# Substitutions in a nanobody designed against an acylphosphatase

The target is an acylphosphatase from unclassified Bdellovibrionales, possibly a single domain of it: MKTTQYLLVYGRVQGVGFRYFTRNSAIHLGVTGWVRNLHDGRVELVAHGLPEILIKFKELLRRGPASAKVSSIEVQVVVTEQSMKEFEIREDGEALCLKK

The starting nanobody, numbered sequentially like the target, is: QVQLVESGGGLVQAGGSLRLSCGASGTDLRSFSMGWYRQASGKQRELVASITSEGLLIYADSVKGRFTISRDNAKNTVYLQMNSLKPEDTAVYYCKAIRRRGFQTETYWGQGTQVTVSS

Predicted starting complex, target first:
């Protein structure tokens, strides 16, 4: 069963090729979704795929491109109303408020 | 002034259904994340379901498969469809609207609607 995860990536993750690395990693693994920079310095993404594939995807993200330094990744299982057929880079934005 | 008003609560037998509505005035809900929270007597308020402005949804584990959150931006309204209700769903249900605006978080709560599920 495929699942959808919402991720917030903390660290030195903007201006270091992280979004490009994320999209390329997603395409390689067959993960669909999107990634964007947040105005507060974090990277925000949604990833859809098989649970075991998403584990591998998150391991790649924790490593990141050479110039990145990922300090932590928050993960939340979510549902989405729309089918995601590819993995895209979106415009910078404000963090979604899922809980609180 | 922004106001959120819940409606649709009431008394229902276990296994029954209710649909809660949260209507907003004084603002357009389109850019808000919307949530339903509940508070049973003597307990902390807990998230039941939320839907972001980008269409991401979260459900509490206790309501997955039974409850559905939706929004109708044209009517400036958020819904919670509650099916297969159980006595443990008895609570006051609150609507919440929240969004980030720059460095500030903008939050509004409704006053709540009572849901009582009898065995």
């Amino acid at each position: 069963m495929k699942t959808t995860q919402y991720l917030l990536v903390y660290g030195r993750v903007q201006g270091v090729g992280f979004r490009y690395f994320t999209r390329n990693s997603a395409i390689h693994l067959g993960v669909t979704g999107w990634v964007r920079n947040l105005h507060d310095g974090r990277v925000e993404l949604v990833a859809h795929g098989l649970p075991e594939i998403l584990i591998k995807f998150k391991e790649l993200l924790r490593r990141g491109p050479a110039s990145a330094k990922v300090s932590s990744i928050e993960v939340q299982v979510v549902v989405t109303e729309q089918s995601m057929k590819e993995f895209e880079i979106r415009e910078d934005g404000e963090a979604l408020c899922l809980k609180k | 002034q922004v106001q959120l008003v819940e409606s649709g609560g009431g008394l229902v037998q276990a296994g029954g259904s209710l649909r809660l509505s949260c209507g907003a005035s004084g603002t357009d809900l389109r850019s808000f994340s919307m949530g339903w929270y509940r508070q049973a007597s003597g307990k902390q308020r807990e998230l039941v379901a939320s839907i972001t402005s980008e269409g991401l949804l979260i459900y509490a584990d206790s309501v997955k498969g039974r409850f559905t959150i939706s929004r109708d931006n044209a009517k400036n309204t958020v819904y919670l469809q509650m099916n297969s209700l159980k006595p443990e769903d008895t609570a006051v249900y609150y609507c919440k609207a929240i969004r980030r605006r720059g460095f500030q978080t903008e939050t509004y709560w409704g006053q709540g609607t009572q849901v009582t599920v009898s065995s």

All structures and binding outcomes here are computational estimates, and none has been measured.

## Lysine in place of Thr52, serine in place of Ile98

The binder's Thr52, in CDR2, rests against the target's Leu98, while its Ile98, in CDR3, lies on the target's Cys97. What happens if the first becomes lysine and the second serine?

The pair is predicted to impair binding severely, and no reliable complex emerges. A long, charged lysine may fit poorly beside a leucine, and serine offers less nonpolar surface than isoleucine. Either could be responsible.

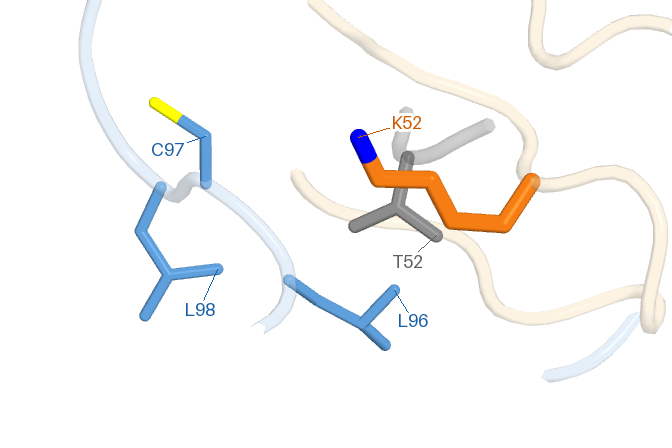
Lysine in place of Thr52 near the target's Leu96, Cys97 and Leu98, with the old side chain gray, the new one orange and target residues blue. Dashes in these pictures mark polar contacts in a single prediction; only those that persist from model to model count as bonds in the text.

## Serine in place of Leu56

Leu56, in the binder's CDR2, touches the target's Tyr6, Val46, Leu96 and Leu98. How does a design with serine here fare?

Serine is predicted to be very harmful, leaving the binder's placement uncertain. Those target residues form a hydrophobic patch, which a short, polar side chain probably cannot cover as leucine does.

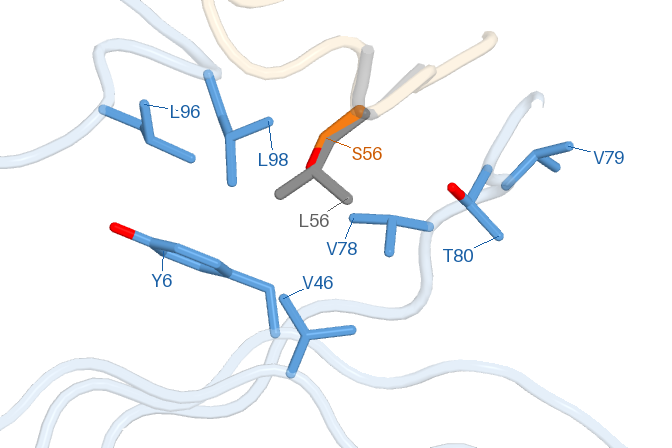
Serine in place of Leu56, overlaid on the earlier pose, with the target's Tyr6, Val46, Leu96 and Leu98 among the residues shown.

## Phenylalanine in place of Thr52

The binder's Thr52 meets a nonpolar partner, the target's Leu98. What does phenylalanine do in that position?

It is predicted to impair binding, and the model finds no dependable arrangement. Although the chemistry suits a leucine neighbor, the ring may need more room than is available.

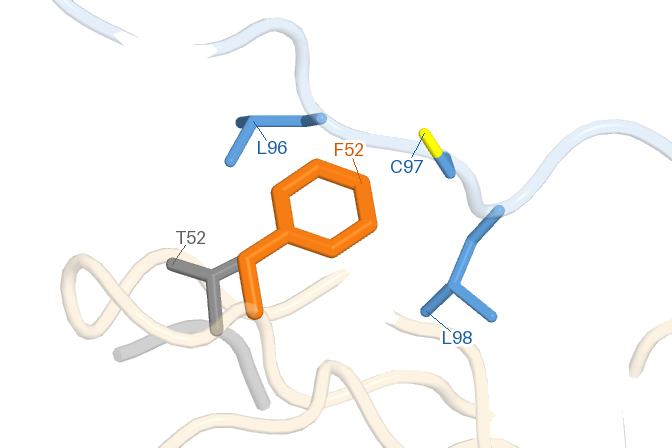
Phenylalanine in place of Thr52, beside the target's Leu96, Cys97 and Leu98.

## Leucine in place of Thr52, phenylalanine in place of Arg100

While the binder's Thr52 touches the target's Leu98, its CDR3 residue Arg100 touches the target's Cys97 and sits near the target's Arg42, another positive charge. What follows from putting leucine at 52 and phenylalanine at 100?

This design is predicted to impair binding greatly, and its pose is unresolved. Any relief from charge repulsion seems to be outweighed. Crowding at 52 is plausible, but the loss of arginine could also contribute.

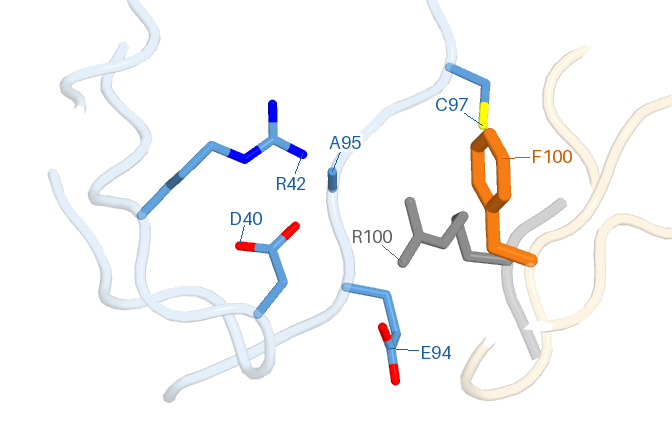
Phenylalanine in place of Arg100, overlaid on the earlier pose, near the target's Asp40, Arg42, Glu94 and Cys97.

## Proline in place of Glu54, isoleucine in place of Arg100

The binder's Glu54, in CDR2, forms a salt bridge with the target's Arg90 and touches its Leu96. The binder's Arg100 lies by the target's Cys97 and Arg42. How do proline and isoleucine, respectively, compare?

Together they are predicted to be highly harmful, with no trustworthy complex to inspect. Proline cannot form the salt bridge and restricts the loop's backbone, though its effect cannot be separated from that of the isoleucine.

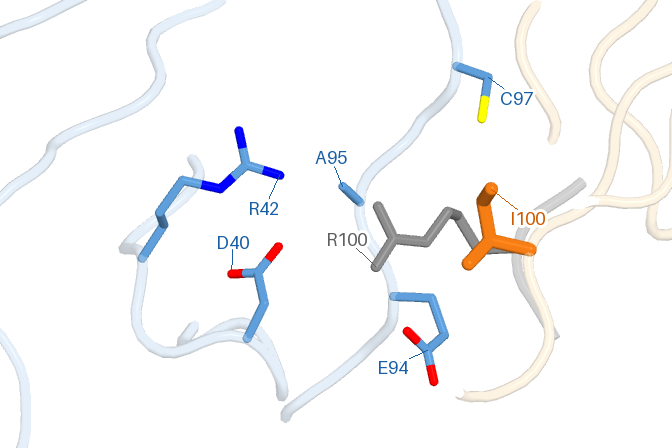
Isoleucine in place of Arg100, overlaid on the earlier pose, near the target's Asp40, Arg42, Glu94 and Cys97.

## Serine in place of Thr52

Serine is threonine without its methyl group. What does that difference mean at the binder's position 52, against the target's Leu98?

It is predicted to improve binding greatly, and this becomes the best design so far. Ser52 touches both Leu96 and Leu98 of the target. Elsewhere, the binder's Glu54 gains a salt bridge with the target's Arg36, the backbone of its Gly102 hydrogen-bonds to the target's Glu94, and its Phe103 meets the target's Asp40. A smaller side chain may let the binder settle closer, which would also fit the results with larger residues here. Ser52 is carried forward.

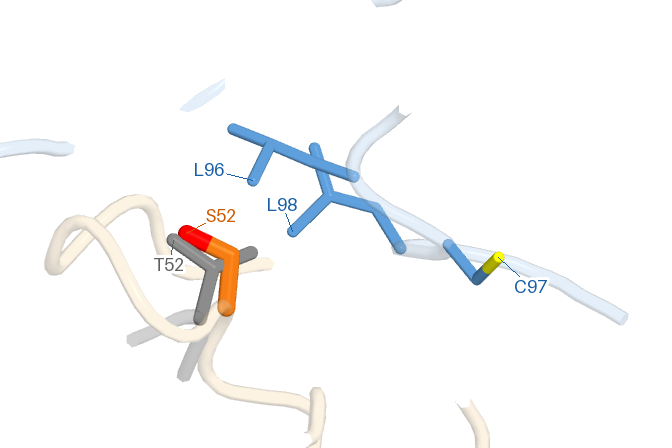
Serine in place of Thr52, beside the target's Leu96, Cys97 and Leu98.

## Tryptophan in place of Ser50

The binder's Ser50, in CDR2, hydrogen-bonds to the backbone of the target's Leu98. What does tryptophan bring to this spot?

Against the best design so far, it is predicted to be very harmful. Trp50 hydrogen-bonds to the backbone of the target's Cys97 instead and touches the target's Cys97, Leu98 and Lys99, while the binder's Ser52 loses Leu98. The large ring probably displaces this stretch of the target, so added contacts come at the expense of the fit next door.

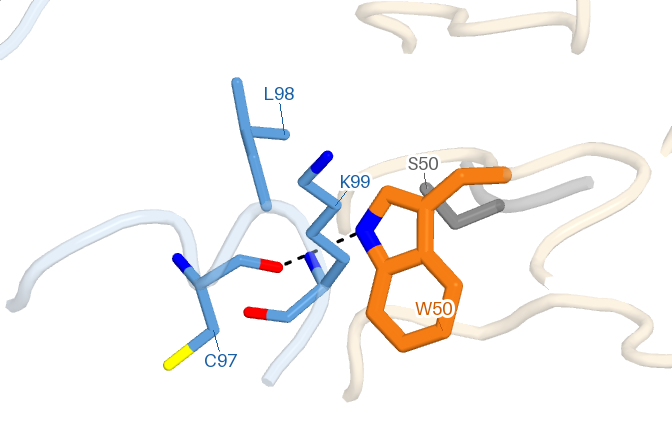
Tryptophan in place of Ser50, with the target's Cys97, Leu98 and Lys99.

## Isoleucine in place of both Ser33 and Leu56

The binder's Ser33, in CDR1, touches the target's Cys97 and hydrogen-bonds to its backbone. The binder's Leu56 covers the hydrophobic patch. What if both become isoleucine?

The combination is predicted to impair binding by a wide margin. Ile33 now meets the target's Leu96 and Leu98, and Ile56 meets its Val78, Leu96 and Cys97, no longer reaching Tyr6 or Val46. The binder's Ser50 picks up the target's Leu98 and its Gly55 and Leu57 reach the target's Glu81, but its Ser52 and Ile58 lose Leu98, and its Ile98 loses Cys97. The interface appears to have slipped out of register, and either substitution could be the cause.

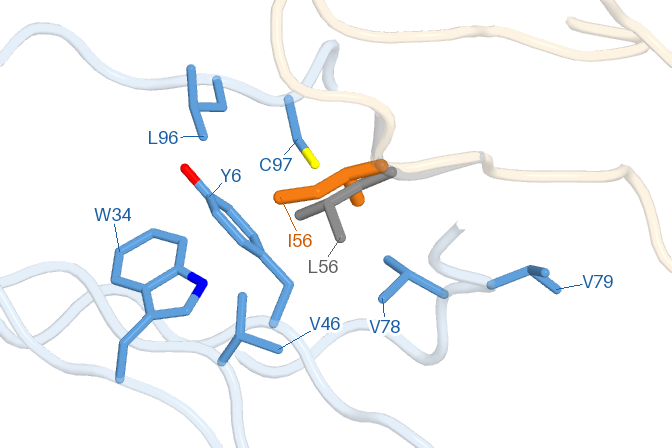
Isoleucine in place of Leu56, with target residues including Tyr6, Val46, Val78, Leu96 and Cys97.

## Phenylalanine in place of Ser33, histidine in place of Leu56

Can rings take over from the binder's Ser33, at the target's Cys97, and from its Leu56, on the hydrophobic patch?

Phenylalanine at 33 with histidine at 56 is predicted to be strongly harmful, and the model cannot place the binder with confidence. Phenylalanine lacks serine's hydroxyl and histidine is more polar than leucine, so both are plausible contributors.

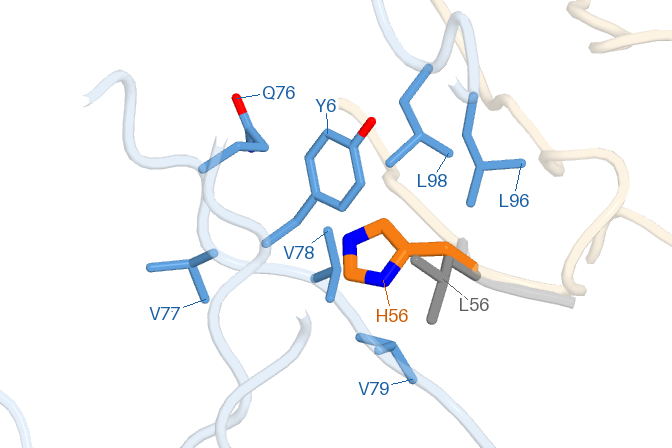
Histidine in place of Leu56, overlaid on the earlier pose, with target residues including Tyr6, Val78, Leu96 and Leu98.

## Proline in place of Glu54, lysine in place of Gly102

In the best design so far, the binder's Glu54 pairs with the target's Arg36 and Arg90 and touches its Leu96. The backbone of the binder's Gly102 bonds to the target's Glu94. How do proline at 54 and lysine at 102 perform?

They are predicted to impair binding sharply and yield no reliable pose. Lysine might complement Glu94, but both substitutions reduce backbone freedom, and proline removes the charge that pairs with the arginines. Proline at 54 is never tested alone, so its share remains uncertain.

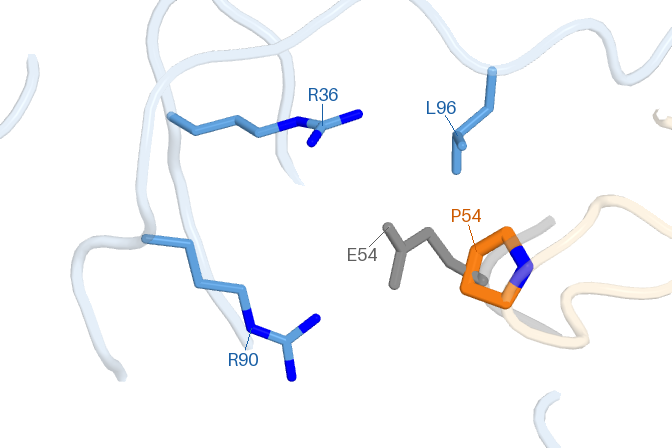
Proline in place of Glu54, near the target's Arg36, Arg90 and Leu96.

## Proline in place of Leu56

The binder's Leu56 reaches the target's Tyr6, Val46, Leu96 and Leu98. Can proline, also nonpolar, do that job?

This substitution is predicted to be very harmful, and the complex is poorly defined. Proline has a shorter reach and may distort the backbone. With the other designs at 56, this suggests that leucine's shape matters as well as its hydrophobicity.

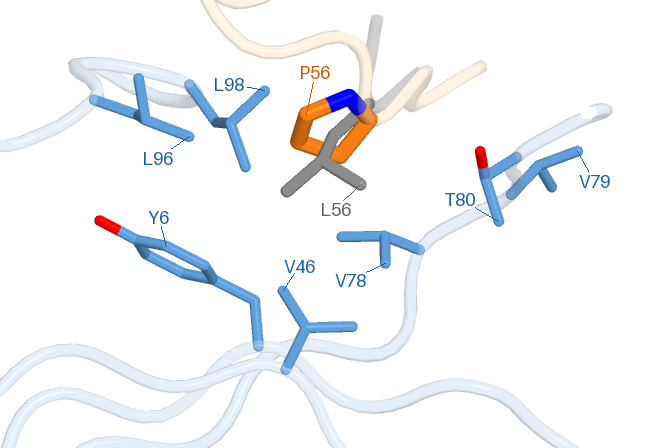
Proline in place of Leu56, overlaid on the earlier pose, with the target's Tyr6, Val46, Leu96 and Leu98 among the residues shown.

## Tryptophan in place of Ser52

The binder's Ser52 sits against the target's Leu96 and Leu98. What do those leucines make of tryptophan?

Tryptophan is predicted to impair binding heavily, with no convincing docked arrangement. Every residue larger than threonine tried here belongs to a poorer design, which points to a tight space.

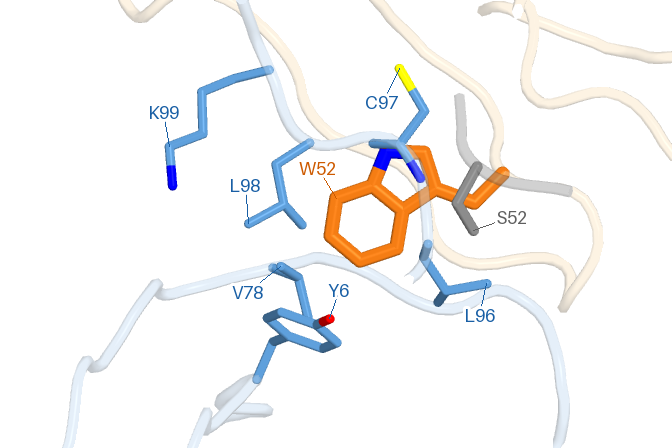
Tryptophan in place of Ser52, with target residues including Leu96, Cys97 and Leu98.

## Leucine in place of Ile98

The binder's Ile98 lies on the target's Cys97. Does it matter where this side chain branches?

Leucine is predicted to be harmless, with about the same result as the best design so far. It still touches Cys97, so a nonpolar residue of this size seems sufficient. With no clear gain, Ile98 stays.

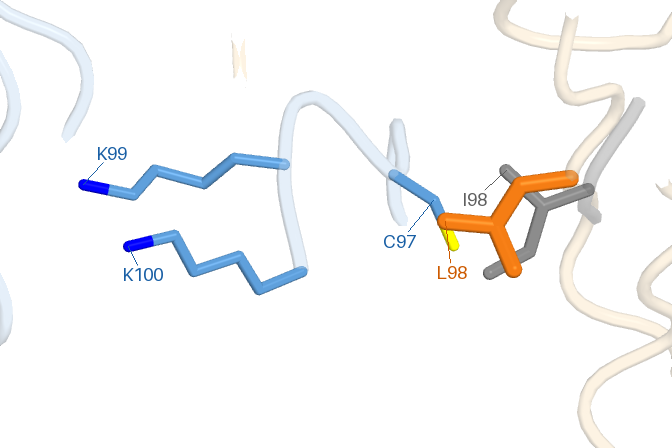
Leucine in place of Ile98, near the target's Cys97, Lys99 and Lys100.

## Glutamate in place of Lys96, isoleucine in place of Arg100

In the best design so far, the binder's Lys96, in CDR3, only grazes the target's Lys100. The binder's Arg100 forms a salt bridge with the target's Asp40, while still near its Arg42. What comes of glutamate at 96 and isoleucine at 100?

The pair is predicted to be harmful. Glu96 gains a salt bridge with the target's Lys99, but Ile100 touches only the target's Cys97, and the binder's Glu54 loses its bridge to the target's Arg36. The new charge pair apparently does not repay those lost, although neither substitution is isolated.

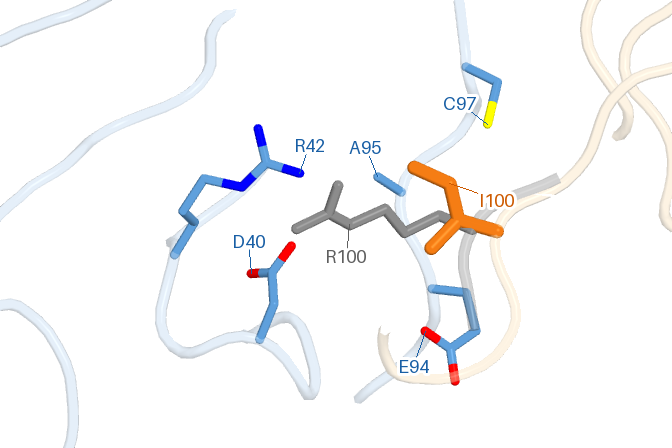
Isoleucine in place of Arg100, near the target's Asp40, Arg42, Glu94 and Cys97.

## Tyrosine in place of Phe32, glycine in place of Phe103

The binder's Phe32, in CDR1, has no consistent target contact, whereas its Phe103, in CDR3, leans on the target's Asp40. What is the effect of tyrosine at 32 and glycine at 103?

This design is predicted to be harmless but no better, and it is not kept. Tyr32 likewise makes no lasting contact, and Gly103 just brushes the target's Glu94. The binder's Arg100 gains a salt bridge with that glutamate, while its Ser33 loses its hold on the target's Cys97. Gains and losses may roughly cancel.

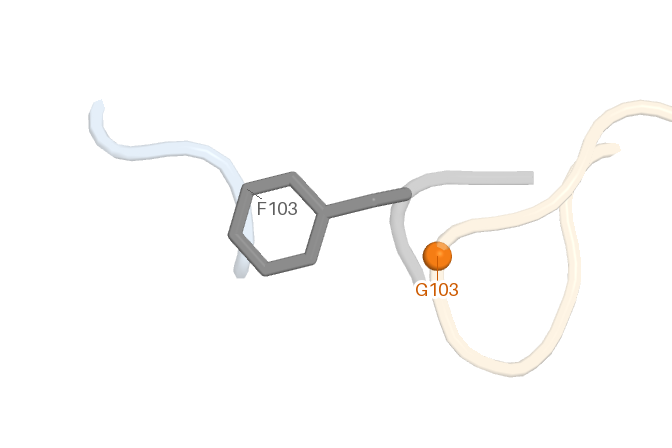
Glycine in place of Phe103, with the earlier binder overlaid on the new pose and no target residue near enough to show.

## Arginine in place of Gly55, methionine in place of Leu57

In CDR2, the binder's Gly55 skims the target's Val79 and Thr80. The binder's Leu57 touches the target's Val79 and shares a backbone-to-backbone hydrogen bond with it. How do arginine at 55 and methionine at 57 fare?

They are predicted to improve binding greatly, and both are kept. Yet Arg55 makes the same faint contacts as glycine, and Met57 preserves leucine's contact and hydrogen bond. The contacts do not explain the gain, and neither substitution can be credited alone.

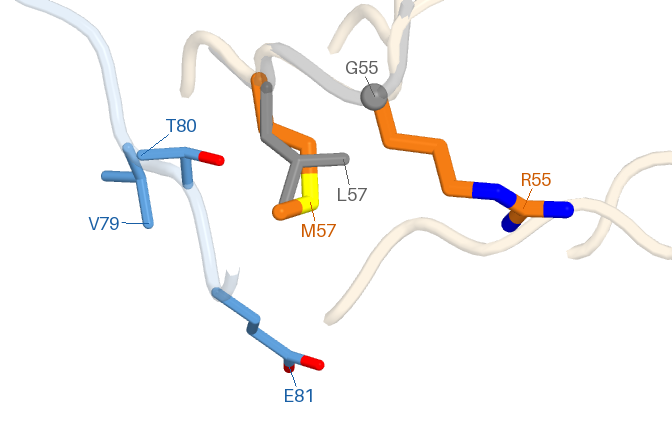
Arginine in place of Gly55 and methionine in place of Leu57, near the target's Val79, Thr80 and Glu81.

## What this target wants from a binder

The best design overall carries Ser52, Arg55 and Met57. It has a confidently modelled interface and is predicted to bind far better than the starting nanobody.

Its sequence is: QVQLVESGGGLVQAGGSLRLSCGASGTDLRSFSMGWYRQASGKQRELVASISSERLMIYADSVKGRFTISRDNAKNTVYLQMNSLKPEDTAVYYCKAIRRRGFQTETYWGQGTQVTVSS

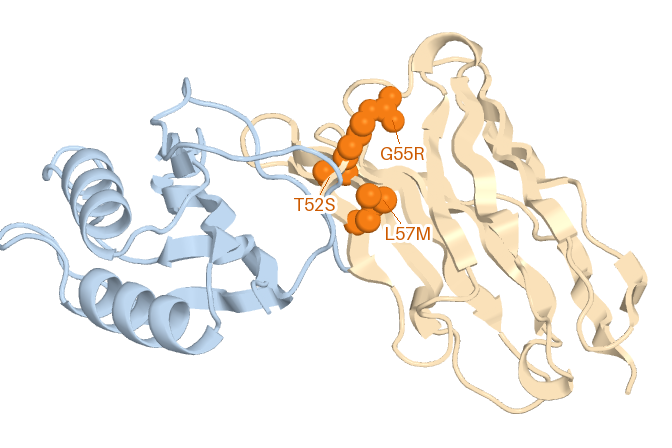
The final complex, with the target pale blue, the binder pale orange and the side chains that differ from the start as orange spheres.

The predictions favor a close fit around the target's Leu96, Cys97 and Leu98, led by CDR2. The binder's Leu56 covers the patch of Tyr6, Val46, Leu96 and Leu98, with its Ile58 also touching the target's Leu98. Small serines are favored at binder positions 50 and 52, and Ser33 stays beside the target's Cys97, which accepts either isoleucine or leucine at binder position 98. Arg55 and Met57 are favored as a pair, with the backbone of 57 bonded to the target's Val79.

In CDR3, the favored design keeps Arg100 paired with the target's Asp40 despite the nearby Arg42, Gly102 bonded to the target's Glu94, and Lys96 bonded to the backbone of the target's Lys100. The binder's Phe103 appears dispensable. Its Glu54 still touches the target's Leu96, but its salt bridges do not persist in the final model.

The predictions argue against bulk at binder positions 50 and 52, and against replacing Leu56 with something short or polar. Larger residues at 33, proline at 54 and hydrophobic residues at 100 also look unfavorable, though each is tested only alongside another substitution.